Engineer: The target is the metal-binding protein SmbP: MKIRKFGLAASLGLAALIGPTLARADDRLDQAIYHVNEAITQGGKLHDAGLLSYHADLALEKAEGLQKFKPNPHMAEAIVHIKAAIEEGQANHTEAATKQAKEALSHLEEASKETAQ

The starting design is an 86-residue minibinder: DVEVRLEGPKSPEYERRVRALKQMLTLLFRKNGFRLVSLKLEYKDGSYVLAFVVRDDEEVYTFSVEYRNDDELDAFIQRLIREVNQ

Structure prediction before any mutation:
């Protein structure tokens, strides 16, 4: 059996995993929504608290960046729930974290309606 | 039991990111028969270097990626997940 190679060109020693990444449009609200949806999938379908927390953290960075630029009450509520999802996910409370991520998604979608005007 | 090294800003956001990466990588590798040994996140000149070491009973594996933004990090992590779960 071969292996347990990771296929990442991970070698013993230094592995440089630098590749071109997909460029995305600078739309941080859409990116926050994407990551919250991934967190919900990881927590709800896959029961993976680590990946839930990871995606929620990426969503938080996008949401906080936008809130600093253009404050929005729906975004403020979303941020509260994203932070709660991270905390619950880090405590390995996967169902509670998923619930918080779903609440955050609802608020992000409300924020999306307002920014579309 | 993971050794963590932080070389960069000591902000709550930075520490939260490191904690999230540590938890995620620990669980990902443990699920696949590896143990995360150490993790380092360094910020310098507008980019991050994430480096971490894992092992199984026989070998030690070292990973390093430089990323400038969250999209680049996520692309690396998605690829890592696919390769580790094979």
């Amino acid at each position: 059996m071969k292996i347990r190679k990771f296929g990442l060109a991970a070698s013993l020693g230094l592995a440089a995993l630098i590749g071109p990444t997909l460029a995305r449009a600078d739309d941080r609200l859409d990116q926050a929504i994407y990551h919250v949806n991934e967190a919900i999938t990881q927590g709800g379908k896959l029961h993976d608290a680590g990946l839930l927390s990871y995606h929620a953290d990426l969503a938080l960075e996008k949401a906080e960046g936008l809130q600093k630029f253009k404050p929005n009450p729906h975004m403020a509520e979303a941020i509260v729930h994203i932070k709660a999802a991270i905390e619950e996910g880090q405590a390995n409370h996967t169902e509670a974290a998923t619930k918080q991520a779903k609440e955050a998604l609802s608020h992000l979608e409300e924020a999306s309606k307002e920014t579309a005007q | 039991d993971v050794e963590v090294r932080l070389e960069g800003p000591k902000s709550p956001e930075y520490e939260r990111r490191v904690r999230a990466l540590k938890q995620m990588l620990t669980l990902l590798f443990r699920k696949n028969g590896f143990r995360l040994v150490s993790l380092k996140l360094e910020y310098k000149d507008g980019s991050y270097v994430l480096a971490f070491v894992v092992r199984d009973d026989e070998e030690v594996y070292t990973f390093s990626v430089e990323y400038r933004n969250d999209d680049e990090l996520d692309a690396f992590i998605q690829r890592l997940i696919r390769e580790v779960n094979q």

How does it sit?

Analyst: Every structure and binding outcome here is computed rather than measured. In binder helix 1, Leu21 and Met24 rest on target Tyr54, Arg17 pairs with target Asp57, and Gln23 hydrogen-bonds to target Ser53. From helix 2, Leu73, Asp74 and Ile77 also meet that tyrosine, while Phe63 in strand 4 lies against target Phe6 and Leu8.

Engineer: What do the binder substitutions Asp70Trp and Phe76Ile do?

Analyst: Predicted affinity decreases sharply. Both sit in helix 2, where Asp70 touched target Leu58 and Phe76 had no stable partner. The mutant cannot be placed reliably. Tryptophan may be too bulky there, but neither substitution is isolated.

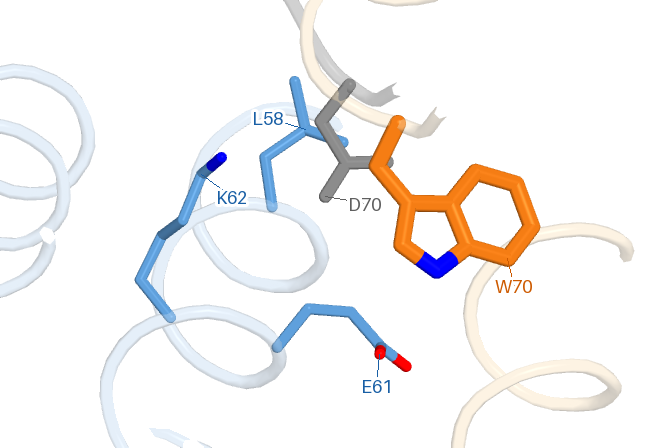
Asp70Trp overlaid on the parent's pose near target Leu58, Glu61 and Lys62, with the old side chain gray, the new orange and target residues blue. The close-ups each come from a single predicted structure, whose polar contacts are dashed; a bond that most other predictions lack is treated as absent in the text.

Engineer: And Arg19Glu, Arg79Lys and Leu80Tyr?

Analyst: That is a much poorer predicted binder. Arg19 in helix 1 grazed target Gln90; in helix 2, Arg79 grazed target Leu8 and Leu80 made no lasting contact. These marginal contacts don't explain why the pose becomes uncertain.

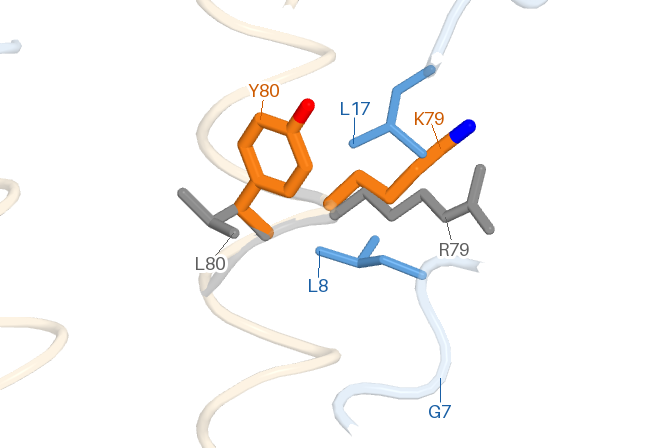
Arg79Lys and Leu80Tyr on the parent's pose, with target Gly7, Leu8 and Leu17.

Engineer: Asp71Tyr with Phe76Leu?

Analyst: The pair is predicted to be neutral. From helix 2, Tyr71 gains packing against target Tyr34, and Leu76 against target Leu14. The binder shifts, and Arg16 replaces Arg17 as the partner of target Asp57, while Gln23 loses contacts. Gains and losses may cancel.

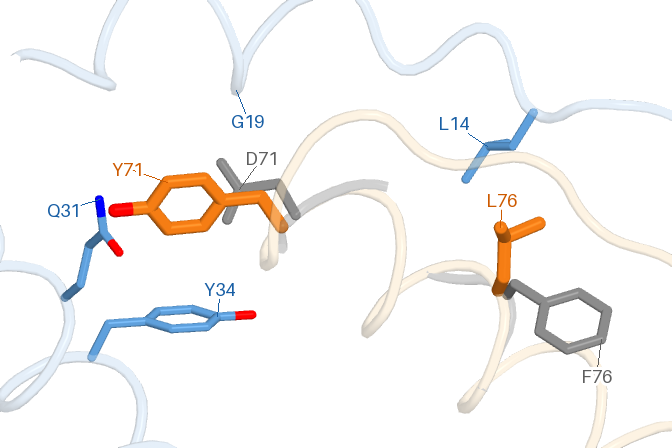
Asp71Tyr and Phe76Leu, with the parent overlaid on the new pose, near target Leu14, Gly19, Gln31 and Tyr34.

Engineer: Asp74Val alone?

Analyst: It is predicted to weaken binding greatly. Asp74 in helix 2 hydrogen-bonded to target Tyr54 and leaned on target Leu58. Valine's side chain cannot make that bond, which plausibly explains why no dependable pose emerges.

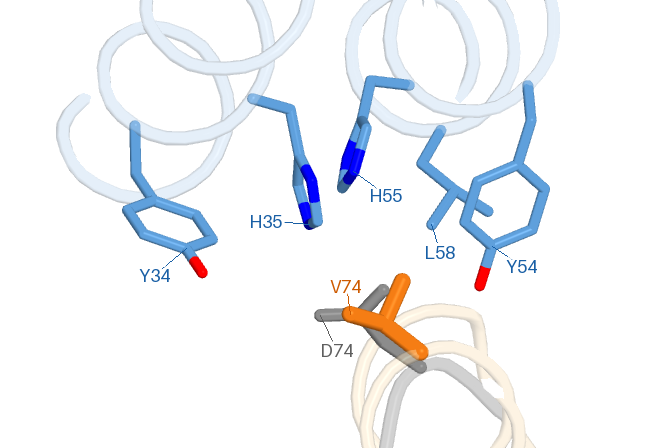
Asp74Val on the parent's pose, with target Tyr34, His35, Tyr54, His55 and Leu58.

Engineer: What about Glu59Asp?

Analyst: Predicted affinity is about unchanged. This loop position keeps its charge and never settles against the target, though the pose shifts and Gln23 trades its hydrogen bond from target Ser53 to Asn92.

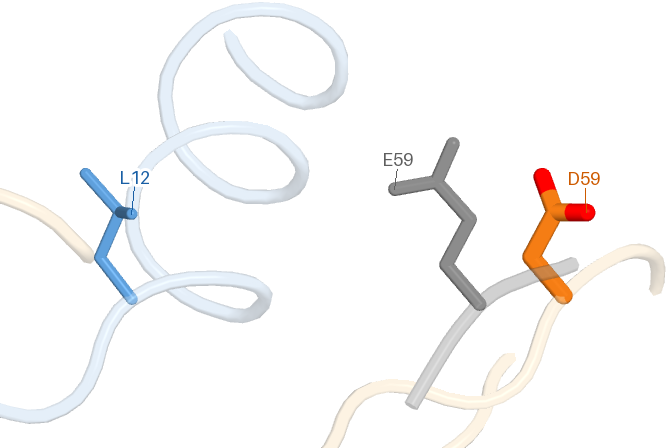
Glu59Asp with target Leu12.

Engineer: Ser64Asp, Asp71Ala and Gln78Arg?

Analyst: By the model, this mutant is far less likely to bind. Ser64 in strand 4 and Gln78 in helix 2 had no regular partners, and Asp71 only brushed target Gln31 and Lys62. No convincing pose remains, for reasons the contacts don't reveal.

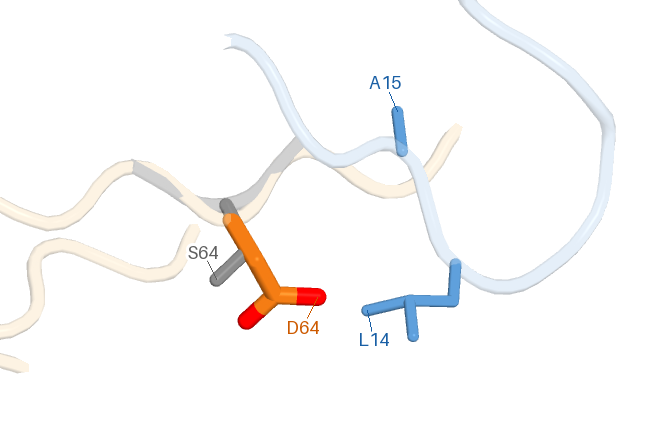
Ser64Asp on the parent's pose, with target Leu14 and Ala15.

Engineer: Leu27Asn?

Analyst: Predicted affinity increases greatly, and this mutant replaces the start as the parent. Leu27 in helix 1 hardly reached target Gly50, whereas asparagine hydrogen-bonds to Asp48 in a target loop. An amide donor seems to suit that acidic spot better than a hydrocarbon. Arg16 also gains a salt bridge to target Asp57, and Arg19 a hydrogen bond to target Gln90.

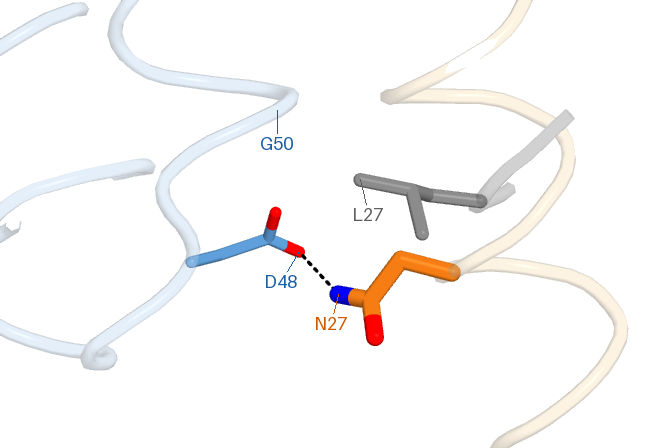
Leu27Asn with target Asp48 and Gly50.

Engineer: Gln23Arg with Asn85Glu?

Analyst: Together they are predicted to be deleterious. Gln23 hydrogen-bonded to target Ser53, Asn92 and the Gly89 backbone. Arginine keeps the packing but bonds only to the target's Gln90 backbone, suggesting the shorter amide fits better. Position 85 in helix 2 also loses a faint contact with target Met1.

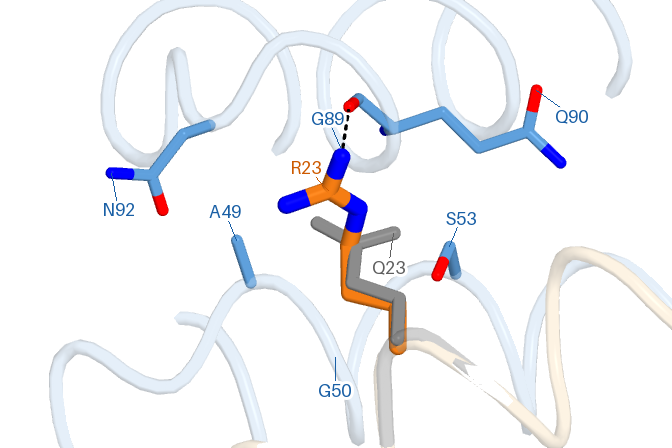
Gln23Arg with target Ala49, Gly50, Ser53, Gly89, Gln90 and Asn92.

Engineer: Ile77Phe and Gln86Phe?

Analyst: They make a far poorer predicted binder, with no trustworthy placement. Ile77 sat against target Tyr54, while the terminal Gln86 skimmed target Met1 and Arg4. A rigid ring at 77 might crowd the tyrosine, though either substitution could be responsible.

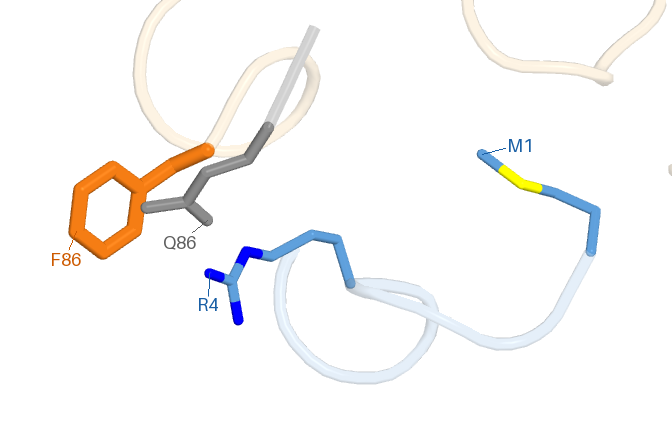
Gln86Phe with target Met1 and Arg4.

Engineer: Glu66Arg with Gln78Arg?

Analyst: Predicted binding holds level. Glu66 in strand 4 brushed target Leu14 and Leu17, and in this parent Gln78 hydrogen-bonded to target Gln42. Neither arginine finds a partner, so those contacts look dispensable.

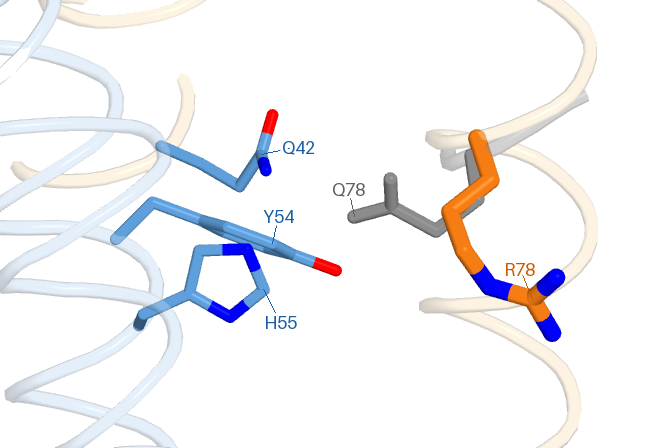
Gln78Arg with target Gln42, Tyr54 and His55.

Engineer: Arg17Leu, Lys31Asn and Gln86Trp?

Analyst: These are predicted to weaken binding severely. Helix 1 loses the salt bridges from Arg17 to target Asp57 and from Lys31 to target Asp48, while Trp86 scarcely meets target Met1. Removing positive charge opposite those acids is the likely cost.

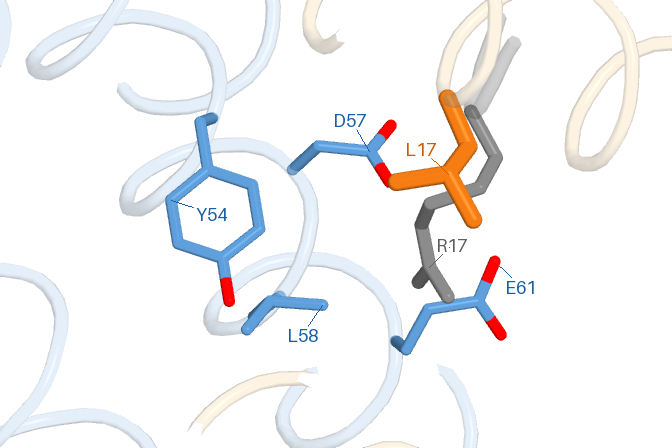
Arg17Leu with target Tyr54, Asp57, Leu58 and Glu61.

Engineer: Asp70Ser and Val84Leu?

Analyst: This is a better predicted binder and becomes the parent. In helix 2, position 70 exchanges packing on target Leu58 for a hydrogen bond to target Glu61, which also gains a salt bridge from Arg17. Serine may relieve repulsion between acids. Leu84 reaches target Phe6, where valine only grazed target Met1, so either substitution could contribute.

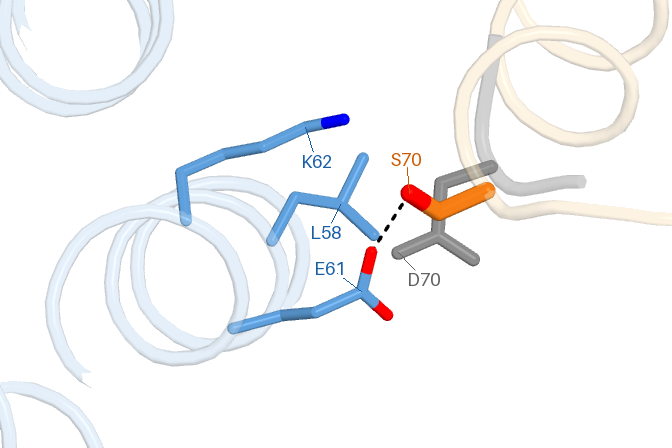
Asp70Ser with target Leu58, Glu61 and Lys62.

Engineer: Glu66Arg with Arg68Asp?

Analyst: The predicted effect is neutral. Arg66 just reaches target Leu14, and loop position 68 gives up glancing contacts with target Gly19 and Pro20. Both seem too peripheral for charge to matter much.

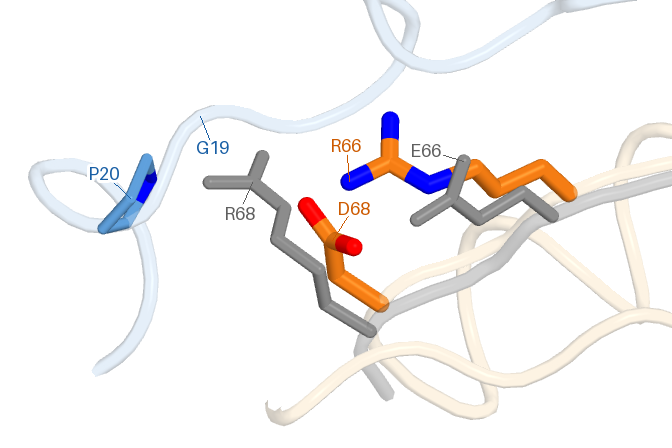
Arg68Asp and Glu66Arg with target Gly19 and Pro20.

Engineer: Ala20Val, Tyr43Arg and Leu84Val?

Analyst: The set is predicted to be beneficial and is carried forward. In helix 1, Ala20 made only light contact, whereas valine nestles against target Ser53, Tyr54 and Asp57. Position 43 in strand 2 stays unengaged, and the restored Val84 still meets target Phe6. Filling space at 20 is a plausible cause, though it isn't isolated.

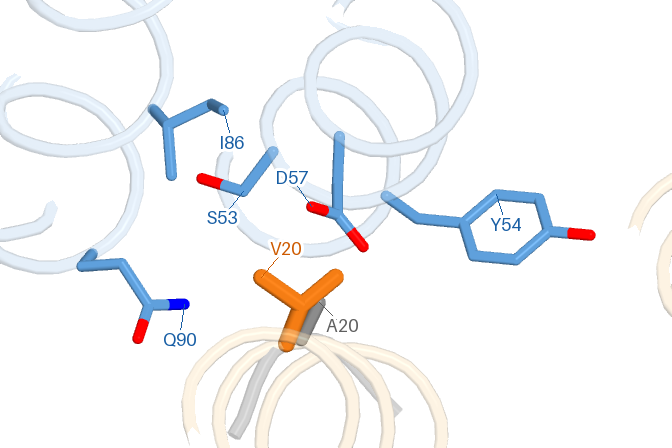
Ala20Val with target Ser53, Tyr54, Asp57, Ile86 and Gln90.

Engineer: Phe34Asp and Ile77Lys?

Analyst: Predicted affinity stays about the same. Loop position 34 loses its packing against target Lys5 and Phe6. In a shifted pose, Lys77 still lies along target Tyr54 and adds a hydrogen bond to target His55, perhaps compensating.

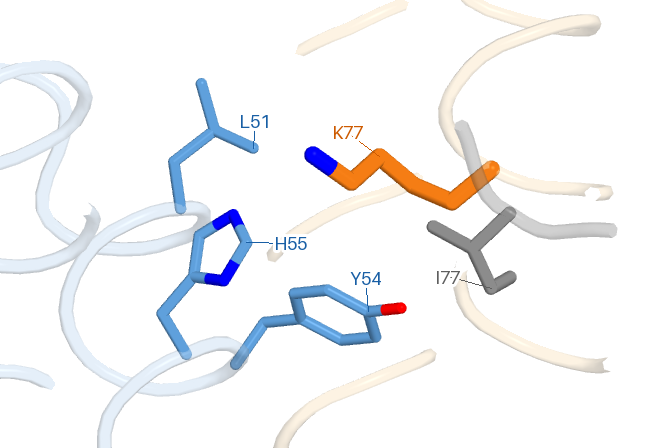
Ile77Lys with target Leu51, Tyr54 and His55.

Engineer: Asp45Pro, Glu59Asp and Thr62Arg?

Analyst: The mutant is about as likely to bind as the parent, by the model. Loop positions 45 and 59 and strand position 62 hold no lasting target contact before or after, which probably explains the tolerance.

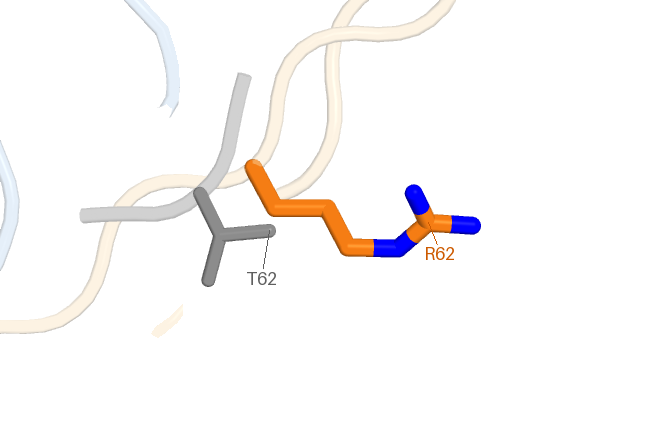
Thr62Arg, with no target residue near enough to draw.

Engineer: Arg16Ser, Ile77Arg and Glu83Asp?

Analyst: Predicted affinity decreases steeply. Ser16 loses arginine's salt bridge to target Asp57 and most of its contact with target Ile86. Arg77 still meets target Tyr54, and position 83 in helix 2 stays marginal. The binder shifts, and Met24 leaves target Gly50 and Leu51. The lost bridge and packing may both matter.

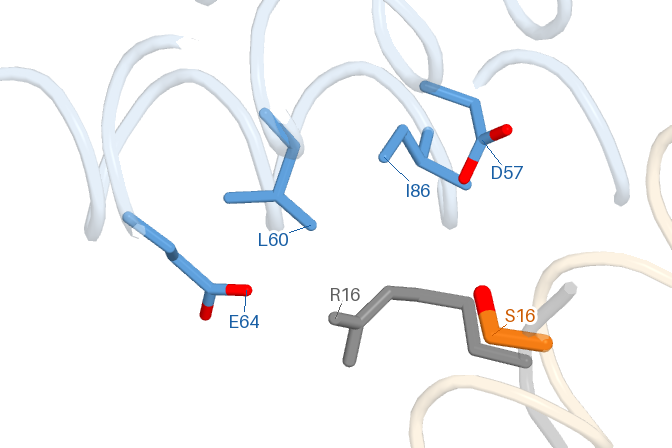
Arg16Ser with target Asp57, Leu60, Glu64 and Ile86.

Engineer: Asp56Tyr, Ser64Phe and Glu72Trp?

Analyst: They are predicted to be neutral. Tyr56, in a loop, grazes target Lys2, and position 64 loses a slight touch on target Leu14. Trp72 in helix 2 gains packing against target Gly19 and Pro20, without evident net benefit.

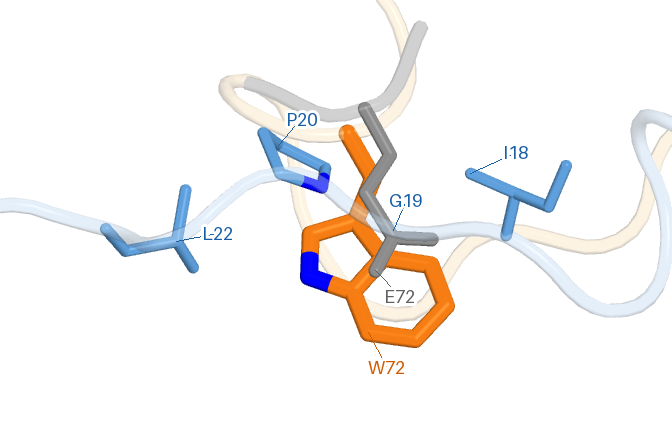
Glu72Trp with target Ile18, Gly19, Pro20 and Leu22.

Engineer: Which design ranks highest overall?

Analyst: The one carrying Ala20Val, Leu27Asn, Tyr43Arg and Asp70Ser, a far better predicted binder than the start, with a confidently modelled interface: DVEVRLEGPKSPEYERRVRVLKQMLTNLFRKNGFRLVSLKLERKDGSYVLAFVVRDDEEVYTFSVEYRNSDELDAFIQRLIREVNQ

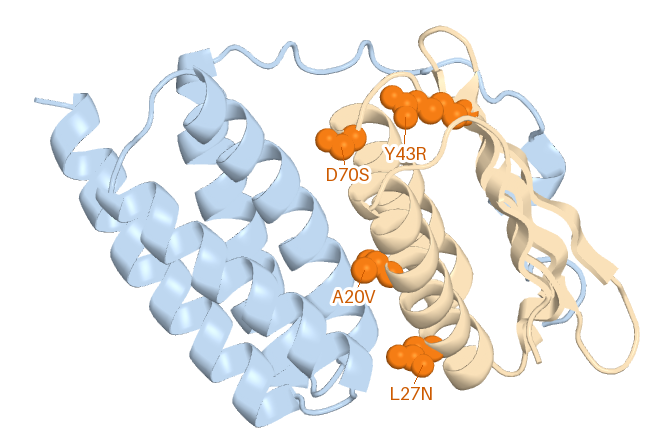
The final complex, with the target pale blue, the binder pale orange and side chains that differ from the start as orange spheres.

Engineer: So what does this target want from a binder?

Analyst: The predictions favor hydrophobic packing around target Tyr54 from binder Val20, Leu21, Met24 and Ile77, with Asp74 accepting its hydrogen bond. Around that core, they favor positive charges at binder 16, 17 and 31 facing target Asp57, Glu61 and Asp48, amides at binder 23 and 27, and a small hydroxyl at 70. Binder aromatics, including Phe29, Phe63 and Phe76, cover target Phe6 and Leu8.

They disfavor valine at binder 74 and leucine at 27 most clearly. Combined substitutions also argue against removing helix 1's salt bridges, putting arginine at 23, or placing large rings at 70 or 77. Extra contacts at the rim bring little predicted gain.